The target was a VRR-NUC domain from Gammaproteobacteria.

Target sequence: MTTVRESAIEKHLRVEVRKAGGVAYKFISPGVRGVPDRVVLLPGGRIVFVECKAPGEKPRPDQLRCHAKLHALGFDVVVLDSKNLEGIL

Starting nanobody binder, numbered sequentially along the chain: QVQLVETGGGLVQPGGSLRLSCTASGFTFSTGYMTWYRQAPGKQRELVAVIDPSGGDTNYTDSVRGRFTISRDNTKNMVYLQMNSLKPEDTAVYYCNVYFRSSWGQGTQVTVSS

Modelled complex:
């Protein structure tokens, strides 16, 4: 039994972001496919877009294109498939 | 701190080839989605290629698909971009990055001209 569900990873993200003084809002953009699951807002005006996945699960092609566009605009993007929050906190 | 250093750029004729290298440090390289971007003068920076942490999945912008190949060596913390059949429109500064870093290094200049 080594499976960590996406929901457990997402909960871990929300809890740890709150401890750091931030918030992880659900990110929805109607009409745009592939946006990350969460926008993480941290003290100092820092923004991180986070795509939560079950361990070993990978972003779909439309998600990869969206992630790359956000990254090219200067925003941090994390594909989070474990409880390791490197790149976020 | 994350450090990514691009090398391998240069002047080549149309139809030529170059191989760009990116040396990474300051993070757990084997977990990072690695990217190549490029920026021509007066243009926005655009994605060229992305590679997943294992090296098993890649994606490319349409204008380079079939000509460019992204690869990585997790034992050396290196990312590569093999650029074949180069065209004048590929002229740009090329940047290596990882998805969770939004700052950019110096890049490496690629110039395709006869």
């Amino acid at each position: 039994m080594t499976t960590v569900r996406e929901s457990a990873i997402e909960k871990h993200l929300r809890v740890e972001v709150r401890k750091a003084g931030g918030v992880a809002y659900k990110f929805i953009s109607p009409g745009v496919r592939g946006v990350p699951d969460r926008v993480v807002l941290l003290p100092g005006g820092r923004i991180v877009f986070v795509e939560c996945k079950a361990p070993g699960e990978k972003p779909r092609p439309d998600q990869l294109r969206c992630h790359a566009k956000l990254h090219a605009l200067g925003f941090d993007v994390v594909v989070l498939d474990s409880k390791n929050l490197e790149g976020i906190l | 701190q994350v450090q990514l250093v691009e090398t391998g750029g240069g002047l080549v004729q149309p139809g030529g080839s170059l191989r760009l290298s990116c040396t990474a440090s300051g993070f757990t390289f084997s977990t990072g989605y690695m990217t190549w971007y490029r920026q021509a003068p007066g243009k926005q920076r655009e994605l060229v290629a992305v590679i997943d942490p294992s090296g098993g999945d890649t994606n490319y912008t349409d204008s380079v698909r079939g000509r460019f190949t992204i690869s990585r060596d997790n034992t050396k913390n290196m990312v590569y971009l093999q650029m074949n059949s180069l065209k004048p429109e590929d002229t740009a500064v090329y940047y290596c990055n990882v998805y969770f870093r939004s700052s950019w290094g110096q890049g490496t200049q690629v110039t395709v001209s006869s």

All structures and outcomes reported here were computed rather than measured, and remain plausible but untested predictions.

In round 1, following F100W, predicted binding to the target was reduced. Phe100, in the binder's CDR3, had formed a backbone-to-backbone hydrogen bond with target Val77 and rested against target Gly87. The tryptophan variant could not be placed reliably. Its larger ring may have fitted poorly, and the starting design was retained.

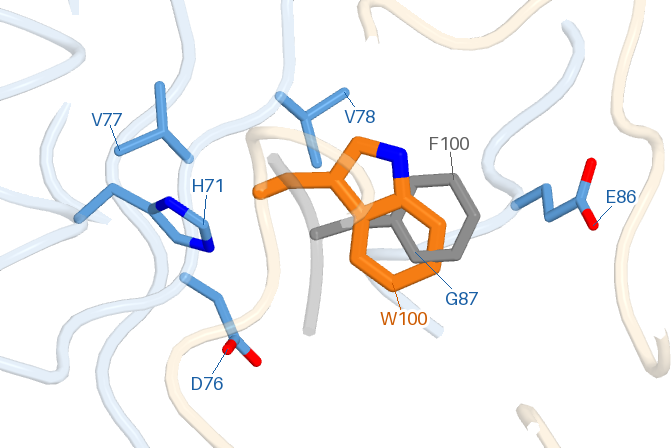
F100W is overlaid on the earlier design's pose near target Val77, Glu86 and Gly87, with the old side chain gray, the new one orange and target residues blue. In every panel, a dashed line is a polar contact in that particular model; the text goes by what most predictions agree on, which may be fewer bonds.

In round 2, the predicted outcome of Y99L for engagement of the target was an improvement. Tyr99 in CDR3 had packed against target His67, Val77 and Val79. Leucine lay against target His71 and Val77 and preserved the backbone hydrogen bond to Val77, while binder Asp52 gained packing against target Lys58. A compact aliphatic side chain probably suited this space between helix and strand better than the ring did. This variant became the best design so far.

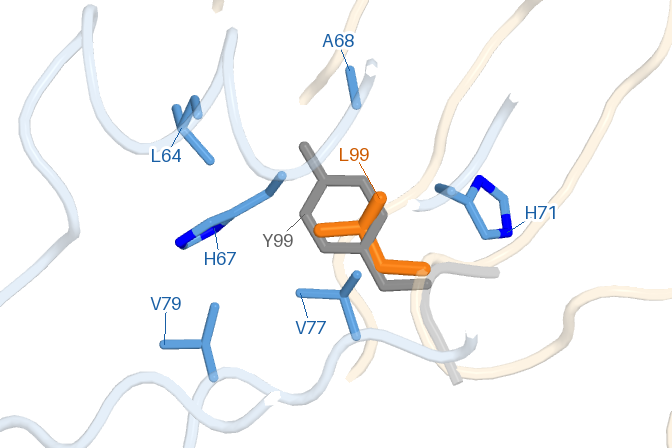
Y99L is shown with target His67, His71, Val77 and Val79.

Introducing F100L in round 3 gave a large decline in predicted binding. Phe100 had contacted target Val77 and Gly87, but no dependable arrangement emerged with leucine. Since a larger and a smaller residue had now both fared poorly, shape may have mattered more than size alone. The mutation was discarded.

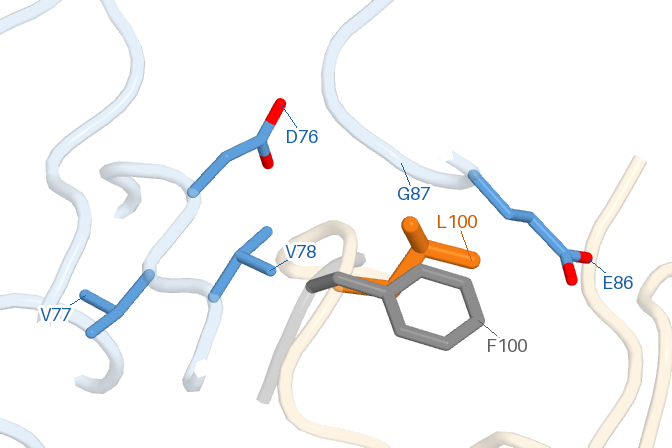
F100L is shown with target Val77, Glu86 and Gly87.

Following L99P in round 4, modelled binding was greatly reduced. Binder Leu99 had packed against target His71 and Val77 and bonded to the Val77 backbone; the proline variant had no well-defined placement. Proline lacks an amide hydrogen and restricts the main chain, so it probably disturbed the pairing with the target strand. Leu99 was kept.

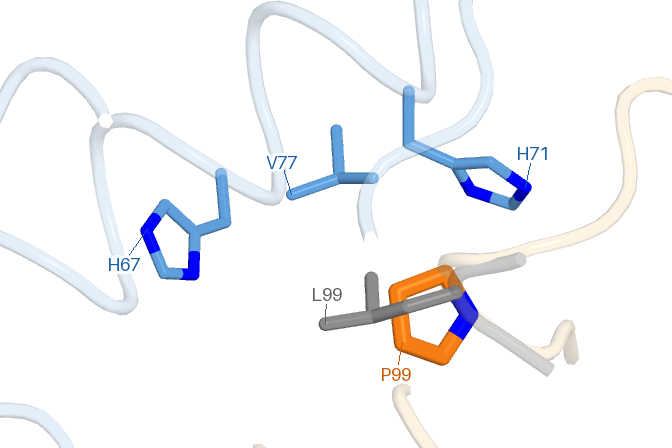
L99P is shown with target His67, His71 and Val77.

In round 5, the computed outcome of F27I with S54M was a large loss of binding. Phe27 in CDR1 had only grazed target Glu86, as Ser54 in CDR2 had grazed target Lys58. These marginal contacts did not explain the loss, and the new complex was too uncertain to interpret. Neither mutation could be blamed alone, and both were dropped.

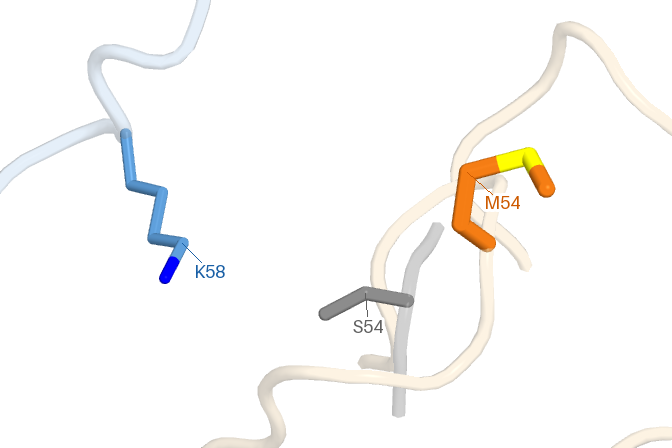
S54M is shown with target Lys58.

Introducing T28S and F100L in round 6 produced a steep decline in expected binding. Thr28 in CDR1 had hydrogen-bonded to target Glu86 through its backbone and side chain, and binder Phe100 had contacted target Val77 and Gly87. The variant had no reliable binding mode. F100L alone had already caused a large loss, so the effect of T28S remained unknown. Neither was retained.

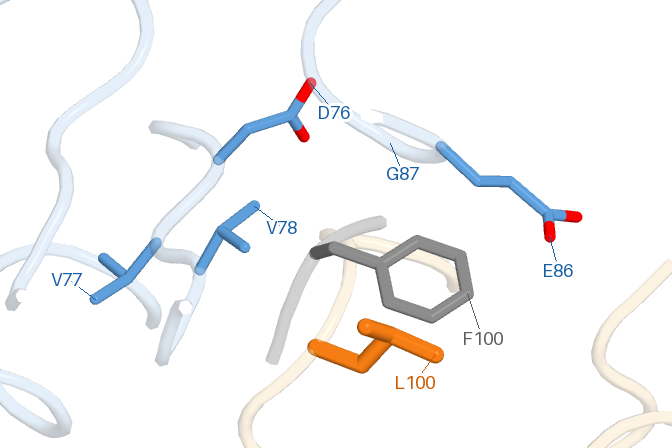
F100L is shown beside target Asp76, Val77, Val78, Glu86 and Gly87.

Following F27G and D57A in round 7, predicted binding was sharply reduced. Asp57 in CDR2 had formed a salt bridge with target Lys58, whereas binder Phe27 had scarcely reached target Glu86. The variant could not be positioned with confidence. Alanine removed a charge and glycine may have loosened CDR1, but their effects could not be separated. The pair was discarded.

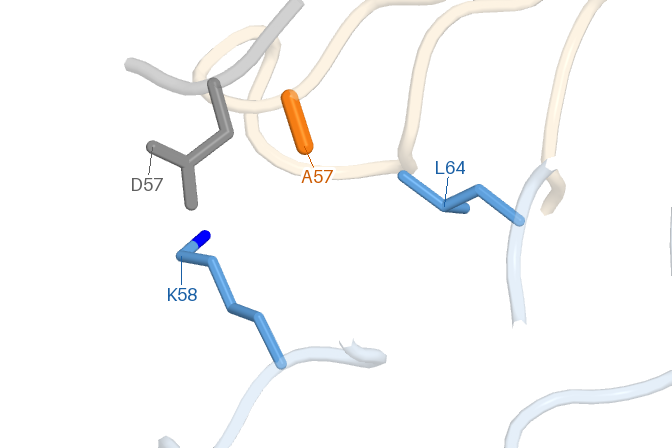
D57A is shown with target Lys58 and Leu64.

In round 8, the modelled outcome of D57Q was essentially no change in binding. Glutamine exchanged the salt bridge for packing against target Lys58 and Leu64 and a hydrogen bond to the target Pro59 backbone. Elsewhere, binder Ser102 lost its packing against target Phe75 and its side-chain bond to target Asp76. Binder Leu99 gained contact with target His67, and binder Arg101 approached the like-charged target Arg46. Gains and losses apparently balanced, and Asp57 stayed.

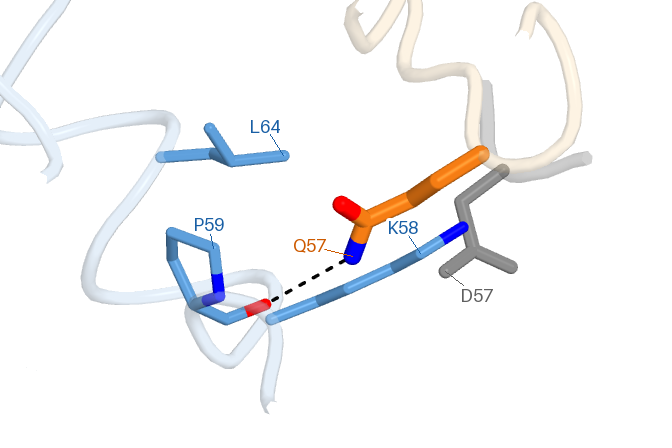
D57Q is shown with target Lys58, Pro59 and Leu64.

Introducing N59S and F100M in round 9 gave an improvement in predicted binding. In CDR2, Ser59 only brushed target Pro61 and Arg65, as asparagine had. Binder Met100 preserved the contacts with target Val77 and Gly87 and added packing against Glu86, perhaps because its flexible, unbranched chain could follow the surface. Binder Tyr37 gained packing against target Ala68, although binder Ser102 lost some of its contacts with target Gly74, Phe75 and Asp76. Neither mutation was tested alone, and both entered the best design so far.

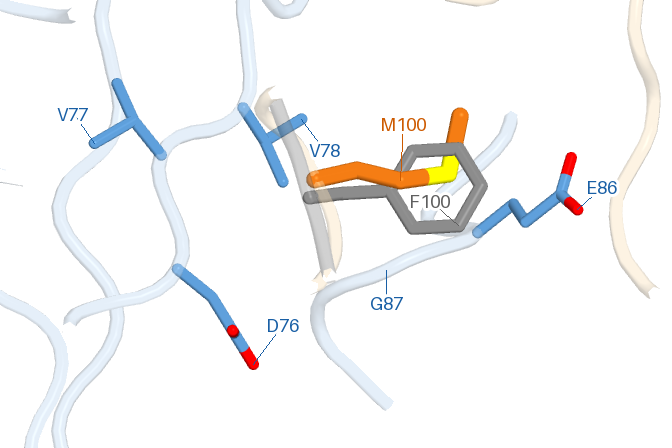
F100M is shown with target Val77, Glu86 and Gly87.

Following G56D and V98S in round 10, computed binding was greatly reduced. Gly56 in CDR2 had made no consistent target contact, and Val98 in CDR3 had bonded to target His71 through its backbone. No trustworthy complex was obtained, so the contacts offered no explanation, although either mutation might have altered a loop's shape. Both were dropped.

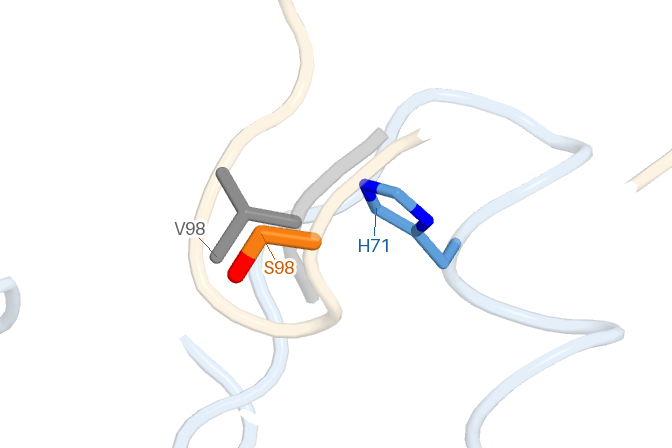
V98S is shown with target His71.

In round 11, the predicted outcome of S59I for engagement of the target was an improvement. Where serine had hardly reached the target helix, isoleucine packed against its Pro61, Leu64 and Arg65. The larger hydrophobic side chain probably complemented the proline ring, the leucine and the aliphatic stem of the arginine. Binder Asp57 lost its packing against target Lys58. Ile59 was carried forward.

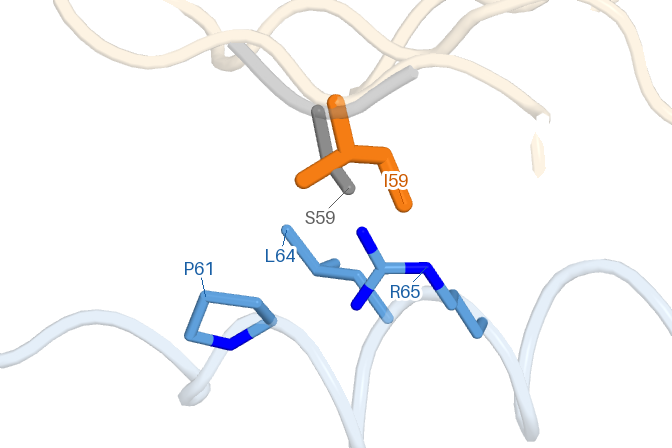
S59I is shown with target Pro61, Leu64 and Arg65.

Introducing N97G in round 12 improved modelled binding. Asn97 in CDR3 had packed against target His71, which glycine only skimmed. Further along the loop, binder Ser102 lost a hydrogen bond to the target His71 backbone and regained those to the target Gly74 backbone and Asp76, while binder Arg101 lost a salt bridge with that aspartate. The benefit was therefore probably indirect, with glycine letting CDR3 settle differently. Gly97 joined the best design so far.

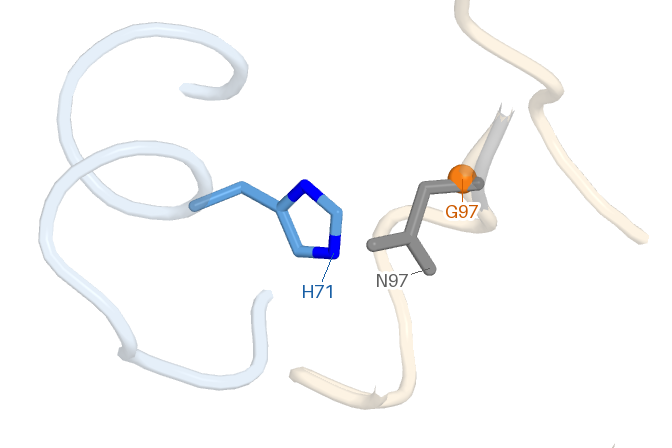
N97G is shown with target His71.

Following I59N and L99M in round 13, predicted binding was reduced. Binder Asn59 touched and hydrogen-bonded to target Arg65 but lacked isoleucine's packing against Pro61 and Leu64. Binder Met99 kept the backbone bond to target Val77, but its side chain left that residue and lay against target His67, Ala68 and His71. Lost hydrophobic contact at either position could have been responsible, despite new packing of binder Val50 against target Leu64. Neither mutation was kept.

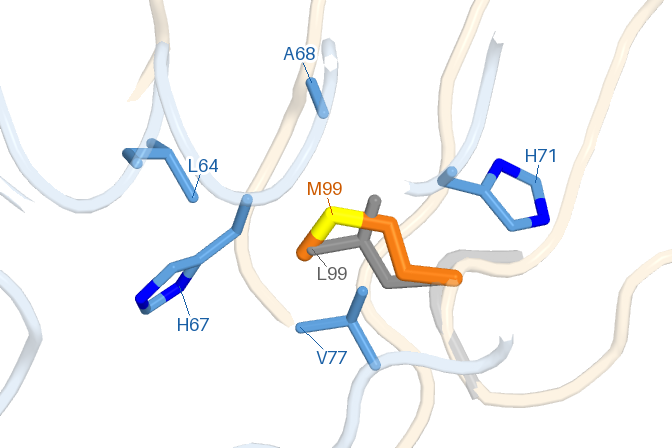
L99M is shown with target His67, Ala68, His71 and Val77.

In round 14, the computed outcome of M100F with S102P was a large loss of binding. Binder Phe100 gave up methionine's backbone bond to target Val77 and its packing against Glu86 and Gly87, lying instead among target Pro59, Leu64, His67 and Val77 to Val79. Binder Pro102 made none of serine's hydrogen bonds to target Gly74 and Asp76, and binder Thr28 lost its bonds to target Glu86. Because Phe100 had paired with the strand in earlier designs, proline was a plausible but unproven cause of the rearrangement. Both mutations were discarded.

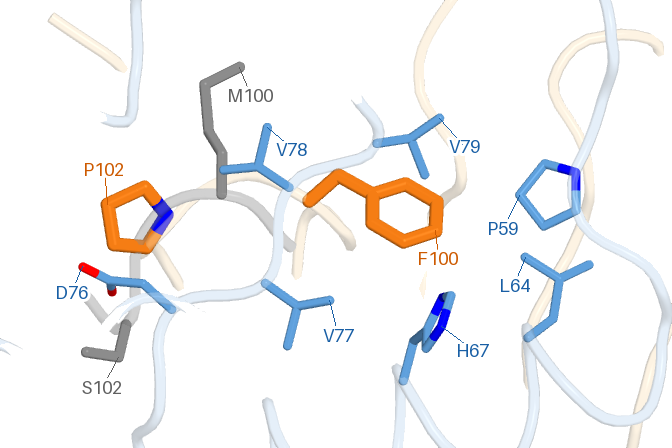
M100F and S102P are shown with target Pro59, Leu64, His67 and Asp76 to Val79.

Introducing D52Y in round 15 gave no appreciable shift in expected binding. Asp52 in CDR2 had packed against target Lys58 and formed a salt bridge with it. Tyrosine retained the packing, reached target Leu64 and bonded to the target Pro59 backbone, while binder Ser54 lost a hydrogen bond to target Lys58. The new contacts seemingly offset the lost ones, and Asp52 was retained.

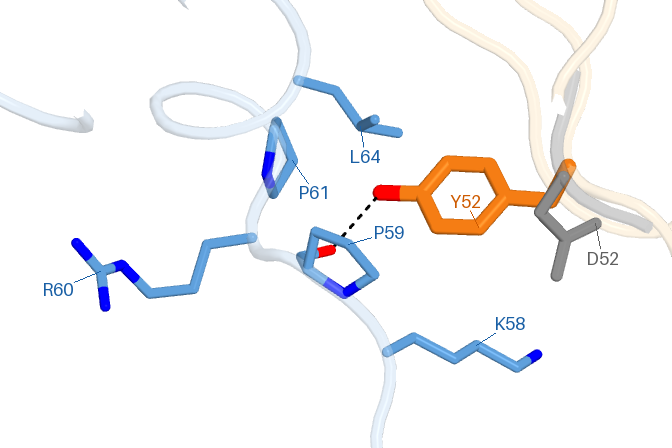
D52Y is shown with target Lys58, Pro59 and Leu64.

Following T28F and S54Y in round 16, predicted binding was greatly reduced. Binder Phe28 kept the backbone bond to target Glu86 but replaced threonine's side-chain bond with packing. Binder Tyr54 lost serine's bond to target Lys58 and found no stable partner. Packing of binder Asp52 against target Lys58 and of binder Met100 against target Gly87 also disappeared. Small hydroxyl residues may have suited these charged partners better than aromatic rings, although the mutations were not separated. Both were dropped.

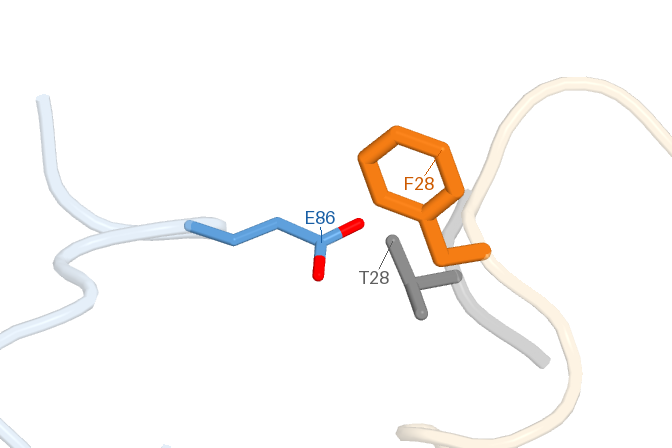
T28F is shown with target Glu86.

The best design overall came from round 12 and carried N59I, N97G, Y99L and F100M relative to the start. Its predicted binding was far better than that of the starting design, and its interface was modelled with confidence.

Final sequence: QVQLVETGGGLVQPGGSLRLSCTASGFTFSTGYMTWYRQAPGKQRELVAVIDPSGGDTIYTDSVRGRFTISRDNTKNMVYLQMNSLKPEDTAVYYCGVLMRSSWGQGTQVTVSS

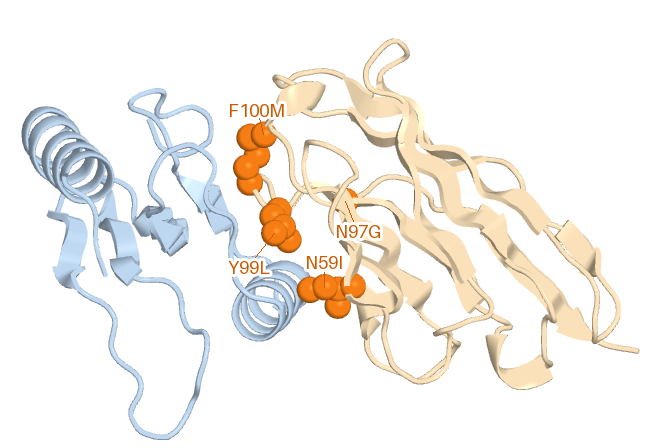
The whole final complex is shown with the target pale blue, the binder pale orange and the side chains that differ from the start as orange spheres.

Taken together, the predictions favored a binder whose CDR3 backbone paired with target Val77 at positions 99 and 100. Leucine fared best at binder position 99, against target His67, His71 and Val77. The best design combined it with a flexible methionine at 100, glycine at 97 and a serine at 102 that bonded to target Gly74 and Asp76. Along the target helix, the predictions favored hydrophobic isoleucine at binder position 59, while framework Tyr37, Leu47 and Trp104, which were never varied, covered target Ala68, His71 and Ala72.

Polar binder residues met the target's charged groups, with Thr28 at target Glu86 and Asp52, Ser54 and Asp57 around target Lys58. Either salt bridge appeared replaceable when the new residue supplied packing and a hydrogen bond. The predictions disfavored proline at binder position 99 and tryptophan or leucine at 100. With less certainty, because the mutations came in pairs, they also argued against proline at 102, aromatic residues at 28 and 54, and replacement of binder Phe27, Gly56 or Val98.